# Side-chain substitutions in a minibinder against a putative oxidoreductase

The target is a putative bacterial oxidoreductase.

Target sequence: MTSEDKVAKAVELKKSGAYNCAQSVACAFCSETGVDHDTMAAMTSAYGLGMGTTYGTCGALIGAGAVVGLIERDRRGARMAIKEIMGKFEQRNGATICRVLKGIDTGKMLRACNDCVADAAEFTQQYLSRK

Starting binder sequence: NRLLLAMLVRLEEPNPDFVEIARIIAREGDAAAIRVVLNEMRQKQDNAREDPGLFRSPEDRRRELRQVREGIEILEEALRRQ

Modelled complex:
Amino acid sequence: MTSEDKVAKAVELKKSGAYNCAQSVACAFCSETGVDHDTMAAMTSAYGLGMGTTYGTCGALIGAGAVVGLIERDRRGARMAIKEIMGKFEQRNGATICRVLKGIDTGKMLRACNDCVADAAEFTQQYLSRK
Amino acid sequence: NRLLLAMLVRLEEPNPDFVEIARIIAREGDAAAIRVVLNEMRQKQDNAREDPGLFRSPEDRRRELRQVREGIEILEEALRRQ
């Protein structure tokens, strides 16, 4: 494992309370995208808590999408990347929608937010390492 | 559920008032909403326990642990009454 662990960085950002799930994942990969930290944080600021409604996709996955989009720079490549990341996430966690992961309708959480951030970062790092 | 969303937003901000949030959701929320907020507070508690580096001082960490524990206790009691 390198001295710069992207999973650990994303979780650290989320735990700090200064970054939402999307910002946490996206900003952890700033060096790979070429986008500066403040710009990435601004771009992803609206995506927490399921797009502010809980009905949207987990913010950590949207942050992963921003990363792979910036690296691929190609609509088809970006779609295939996020499809793989989403698939692995859903297979592990049983859902990709914020409110389902939090258990809002059932009272039964599927995955804690910090763990969702870790998973999205892990799958993003795995994807990028195979390119 | 607007109430639950508002409490989740507050929990995402720096230095949440765990006790106030717990009191509001315990009074106004259903069992499912209480469990969601409880899960979020337990995650905050785990962060503070496991990662002292999140805090500028041990005093800040102890204060957060005390406050989040009280919030958790309020929510657990509310669930017992459900």

All structures and outcomes here are computed predictions, untested by experiment.

## Helix 3 and the target's 102–109 stretch

The first variant is N39H/E40D/E50K. In the starting binder, Asn39 rests against target Met109, Glu40 forms a salt bridge with target Lys102, and Glu50 grazes target Lys15. The variant ranks lower and is dropped. His39 still meets Met109, but Asp40 and Lys50 find no steady partner, and contacts elsewhere with target Gly107 and Asn114 disappear. Aspartate may be too short to reach Lys102, though any of the substitutions could be responsible.

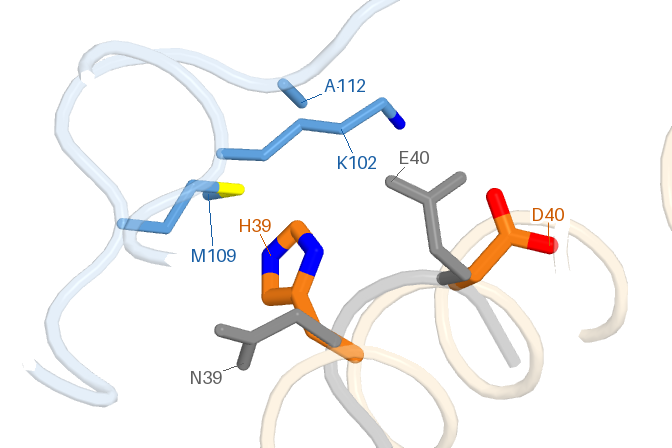
N39H and E40D beside target Lys102 and Met109, with old side chains in gray, new ones in orange and target residues in blue. Here and below, any dashes link polar atoms that lie close in one sampled model; the text follows the consensus of the predictions, so the two can differ.

A32I enlarges an alanine that only brushes target Ile104, Thr106 and Gly107. The modelled interaction gets stronger, and this variant becomes the current lead. Ile32 lies against target Asp105 and Thr106, probably filling space that a methyl group leaves empty.

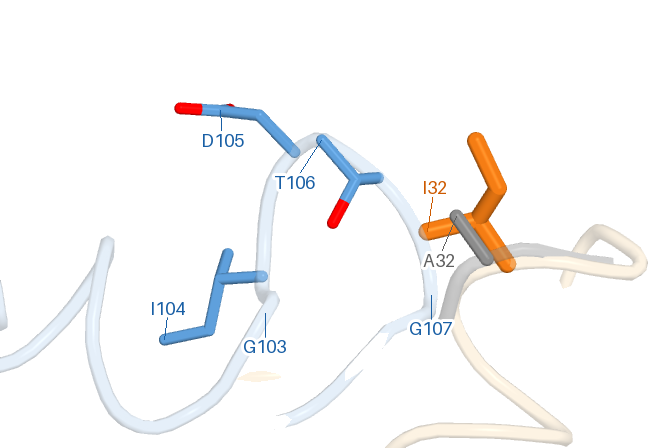
A32I beside the target loop from Gly103 to Gly107.

## Valines facing target Leu49 and Ile104

V9E puts an acid in helix 1, where valine touches target Leu49. The ranking hardly moves, so the current lead keeps Val9. Glutamate also touches Leu49, presumably through the methylene groups below its charged tip.

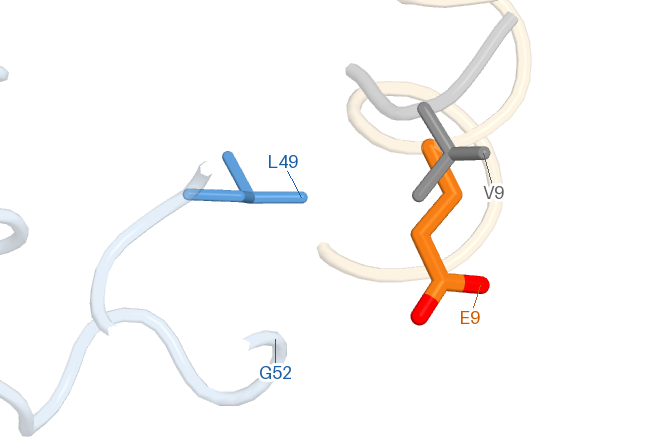
V9E near target Leu49 and Gly52.

V36E makes the same exchange in helix 3, where valine sits against target Ile104. Predicted binding is far weaker, and Val36 stays. The binder can no longer be placed reliably on the target, so its new contacts are unknown. A likely cause is the cost of burying a charge against a hydrophobic side chain, whereas position 9 may leave that charge in water.

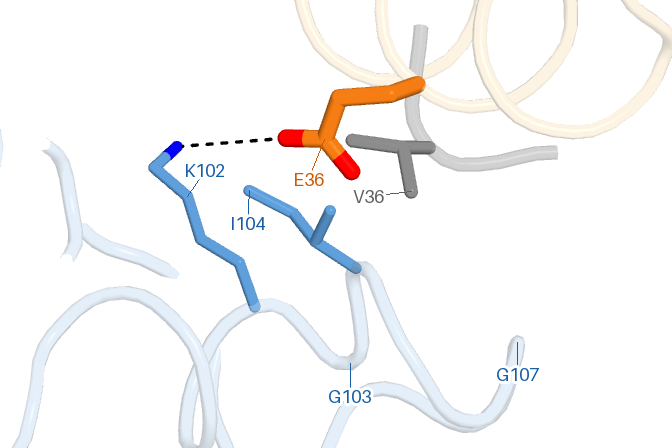
V36E near target Lys102 and Ile104.

## Around target Asn114 and Lys15

Q43E replaces a glutamine that touches and hydrogen-bonds to target Asn114. The variant is superior by the score and takes over as the current lead. Glu43 keeps those contacts, adds packing with target Cys113, and hydrogen-bonds to the backbone of both residues. A carboxylate is a good acceptor for backbone NH groups, which plausibly explains the gain.

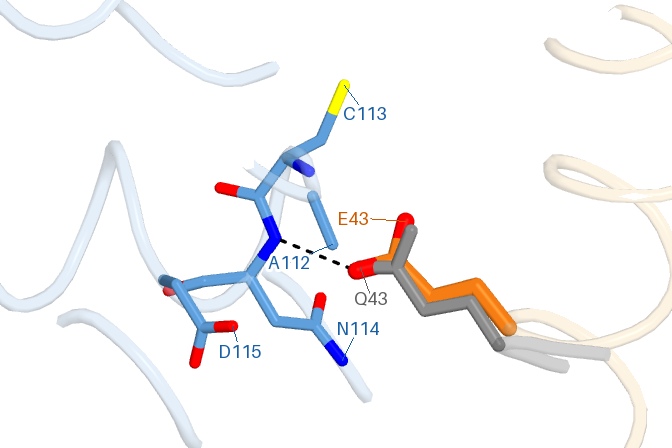
Q43E beside target Ala112, Cys113 and Asn114.

V9E/N47D/L54E alters three separate sites. Binder Val9 touches target Leu49, Asn47 lies against target Lys15 and hydrogen-bonds to target Asn114, and Leu54 skims target Glu12. This combination ranks higher, and all three substitutions are carried forward. Glu9 and Asp47 preserve the earlier contacts, while Glu54 sits near the like charge of Glu12, normally a drawback. Asp47 may complement the positive Lys15, but it is not tested alone and cannot be given the credit.

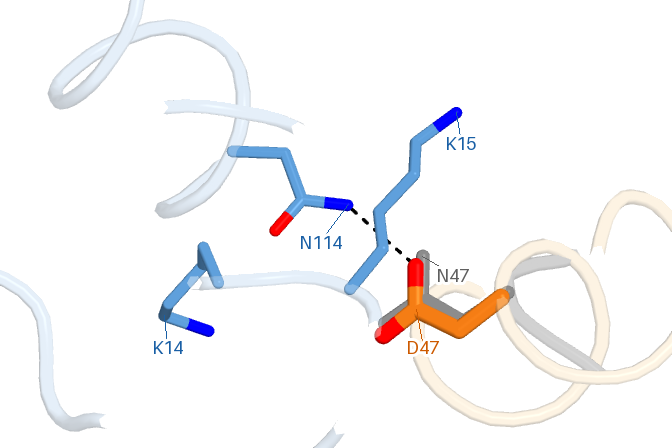
N47D among target Lys14, Lys15 and Asn114.

## Positions 37 and 9 on the binder helices

V37I adds a carbon to a helix 3 residue with no lasting target contact. Predicted binding is about the same, and Val37 is retained. Isoleucine does not engage the target either, which probably explains the result, although binder Leu8 loses touch with target Ile104.

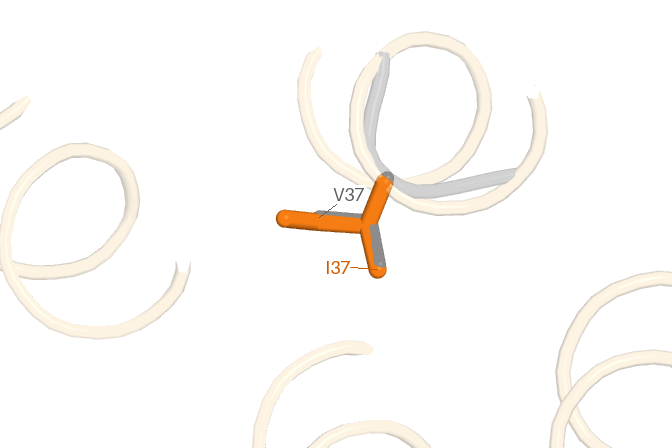
V37I, with no target residue close enough to be drawn.

E9R reverses the charge of the residue lying on target Leu49. The variant ranks about level with the current lead and is not adopted. Arg9 keeps that contact and hydrogen-bonds to the backbone of target Gly52, while binder Leu5 parts from Leu49. The changes may cancel, or an exposed hydrogen bond may be worth little in competition with water.

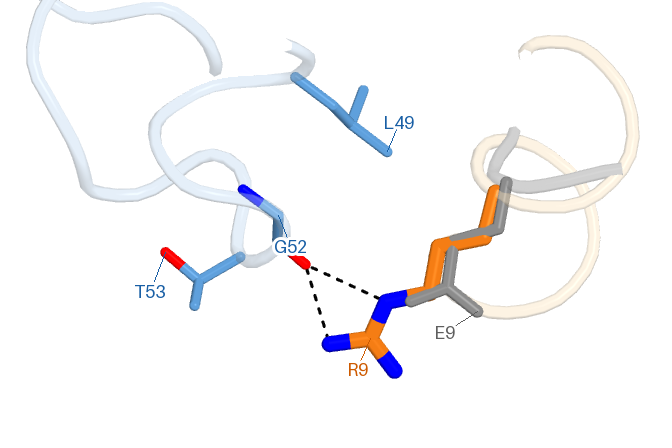
E9R near target Leu49, Gly52 and Thr53.

## The binder loop

R56M removes an arginine that hydrogen-bonds to the backbone of target Lys15. The modelled interaction gets weaker, so Arg56 remains. Met56 has no steady partner, and binder Leu5 and Leu8 lose contact with target Thr53 and Ile104, respectively. Methionine is long, but its side chain cannot donate a hydrogen bond, which likely leaves the loop less well anchored.

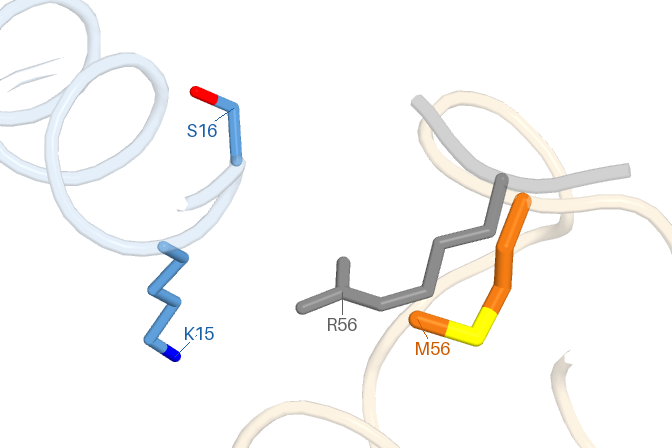
R56M beside target Lys15 and Ser16.

## The leucines of helix 1

L8A trims a leucine that spans target Leu49 and Ile104. It ranks far lower and is discarded. Ala8 reaches only Leu49, suggesting that leucine's bulk is needed to fill the space between these hydrophobic residues.

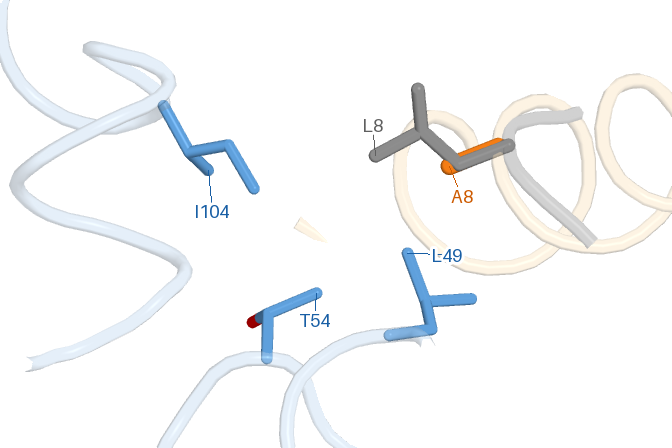
L8A near target Leu49, Thr54 and Ile104.

L5H/L8Y/R35L changes that same leucine along with binder Leu5, which touches target Leu49 and Thr53, and Arg35, which grazes target Gly107. The result is far inferior by the score, and none is kept. His5 contacts Thr53 and hydrogen-bonds to the backbone of target Gly52, Tyr8 meets target Leu49, Lys102 and Ile104, and Leu35 stays marginal. However, binder Glu9, Asn39 and Glu43 each lose an interaction. The rings may push the helices out of position, though their individual effects are unresolved.

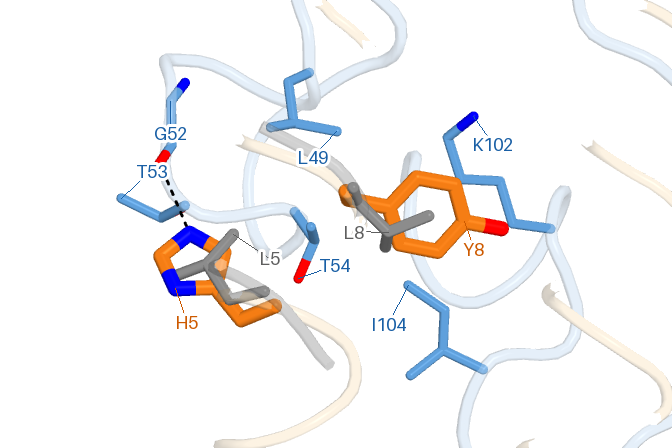
L5H and L8Y among target Leu49, Gly52, Thr53, Lys102 and Ile104.

L5I/E43D/E50D reshapes the leucine on target Leu49 and Thr53 and shortens two binder acids: Glu43, bonded to the backbone of target Cys113 and Asn114, and Glu50, which now forms a salt bridge with target Lys15. Predicted binding is weaker, and the current lead stands. Asp50 preserves the salt bridge, but Ile5 and Asp43 make only glancing contact. Altered branching at 5 and shorter reach at 43 are both plausible causes.

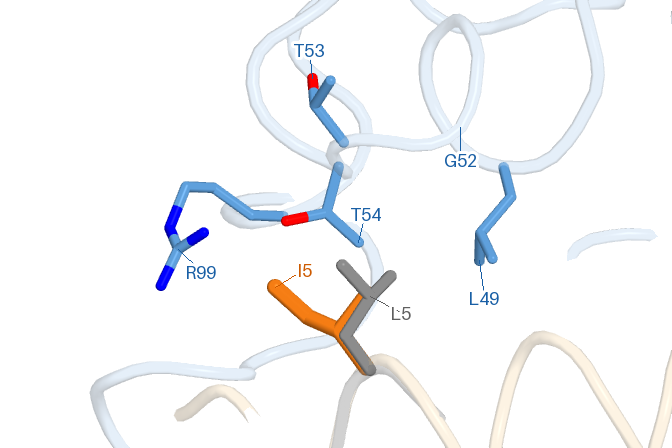
L5I near target Leu49, Gly52 and Thr53.

## Contacts with the target backbone

R56K exchanges the arginine bonded to the backbone of target Lys15 for another positive residue. The variant ranks lower and is set aside. Lys56 makes no lasting contact. Taken with the methionine result, this suggests that the site depends on the reach and hydrogen-bonding geometry of arginine, which charge alone does not supply.

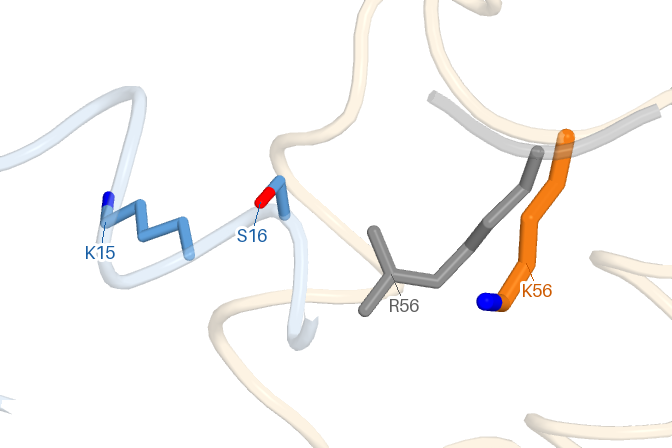
R56K beside target Lys15 and Ser16.

R35S/E43I/R56S replaces binder Arg35, at the edge of target Gly107, together with Glu43 and Arg56, which bond to the target backbone at Cys113, Asn114 and Lys15. The modelled interaction gets much weaker, leaving the current lead unchanged. Ser35 settles against Gly107 and Ile43 against target Met109 and Ala112, while Ser56 has no steady partner. Binder Leu5 and Leu8 both leave target Leu49. New contacts, including a salt bridge from binder Glu12 to target Lys14, apparently cannot make up for the lost backbone bonds and packing.

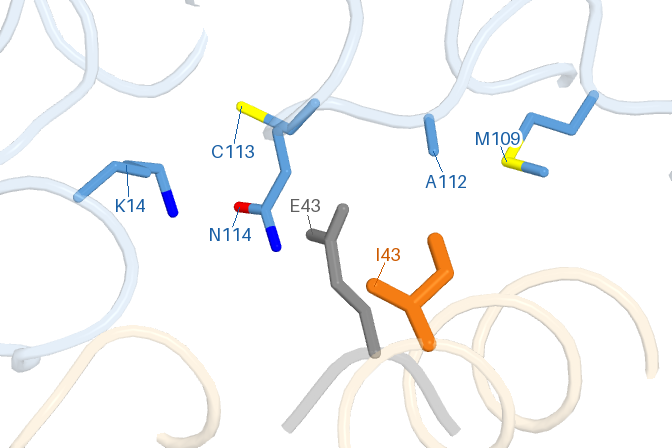
E43I among target Met109, Ala112, Cys113 and Asn114.

## Side chains on target Leu49

L8I swaps the leucine between target Leu49 and Ile104 for its isomer. It is inferior by the score, so Leu8 stays. Ile8 touches both partners, but binder Leu4 loses target Ile104, and Leu5 loses target Leu49 and Thr53. Branching closer to the backbone probably changes how helix 1 sits.

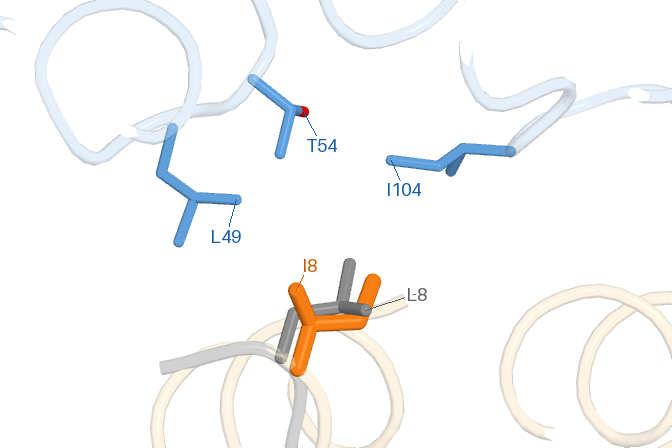
L8I near target Leu49, Thr54 and Ile104.

E9L places a hydrophobic residue where glutamate touches target Leu49. Predicted binding is essentially unchanged, and Glu9 is kept. Leu9 takes over the contact, while binder Leu5 loses its own with Leu49. Valine, glutamate, arginine and leucine all fare similarly here, as expected of a partly exposed position.

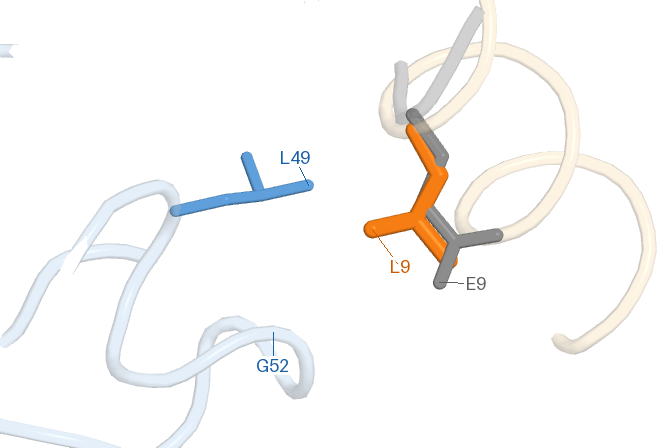
E9L near target Leu49 and Gly52.

## The whole interface

The best design carries V9E/A32I/Q43E/N47D/L54E. It ranks far higher than the starting binder, and its interface is predicted with confidence.

Final binder sequence: NRLLLAMLERLEEPNPDFVEIARIIAREGDAIAIRVVLNEMREKQDDAREDPGEFRSPEDRRRELRQVREGIEILEEALRRQ

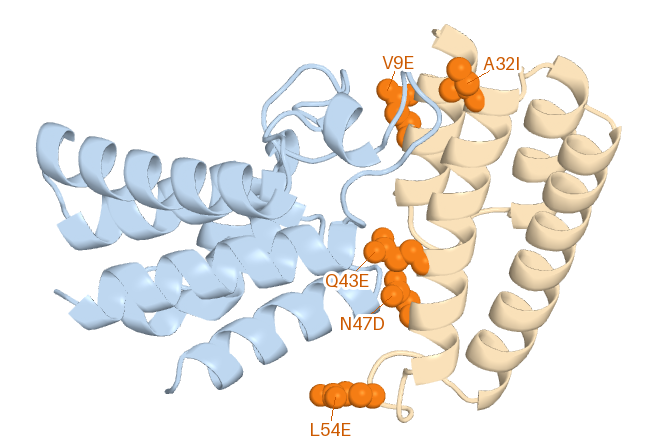
The final complex, with the target in pale blue, the binder in pale orange and side chains that differ from the start as orange spheres.

The predictions favor a hydrophobic center in which binder Leu4, Leu5, Leu8 and Val36 cover target Leu49 and Ile104, with Ile32 extending along the adjacent target loop. Shape appears to matter, since leucine at position 8 outranks both alanine and isoleucine.

Beyond that center, they favor polar side chains that reach the target backbone: glutamate at binder position 43 for Cys113 and Asn114, and arginine at 56 for Lys15. The best design also sets binder Glu40 opposite target Lys102, and Asp47 and Glu50 beside target Lys15, although these acids are tested only in combinations. Binder position 9 accepts varied chemistry, and 37 takes valine or isoleucine.

The changes to avoid, by these predictions, are an acid at 36, a small or β-branched residue at 8, and replacement of Arg56, even by lysine. Combinations that shorten the acids at 40 or 43, or put rings at 5 and 8, are also disfavored.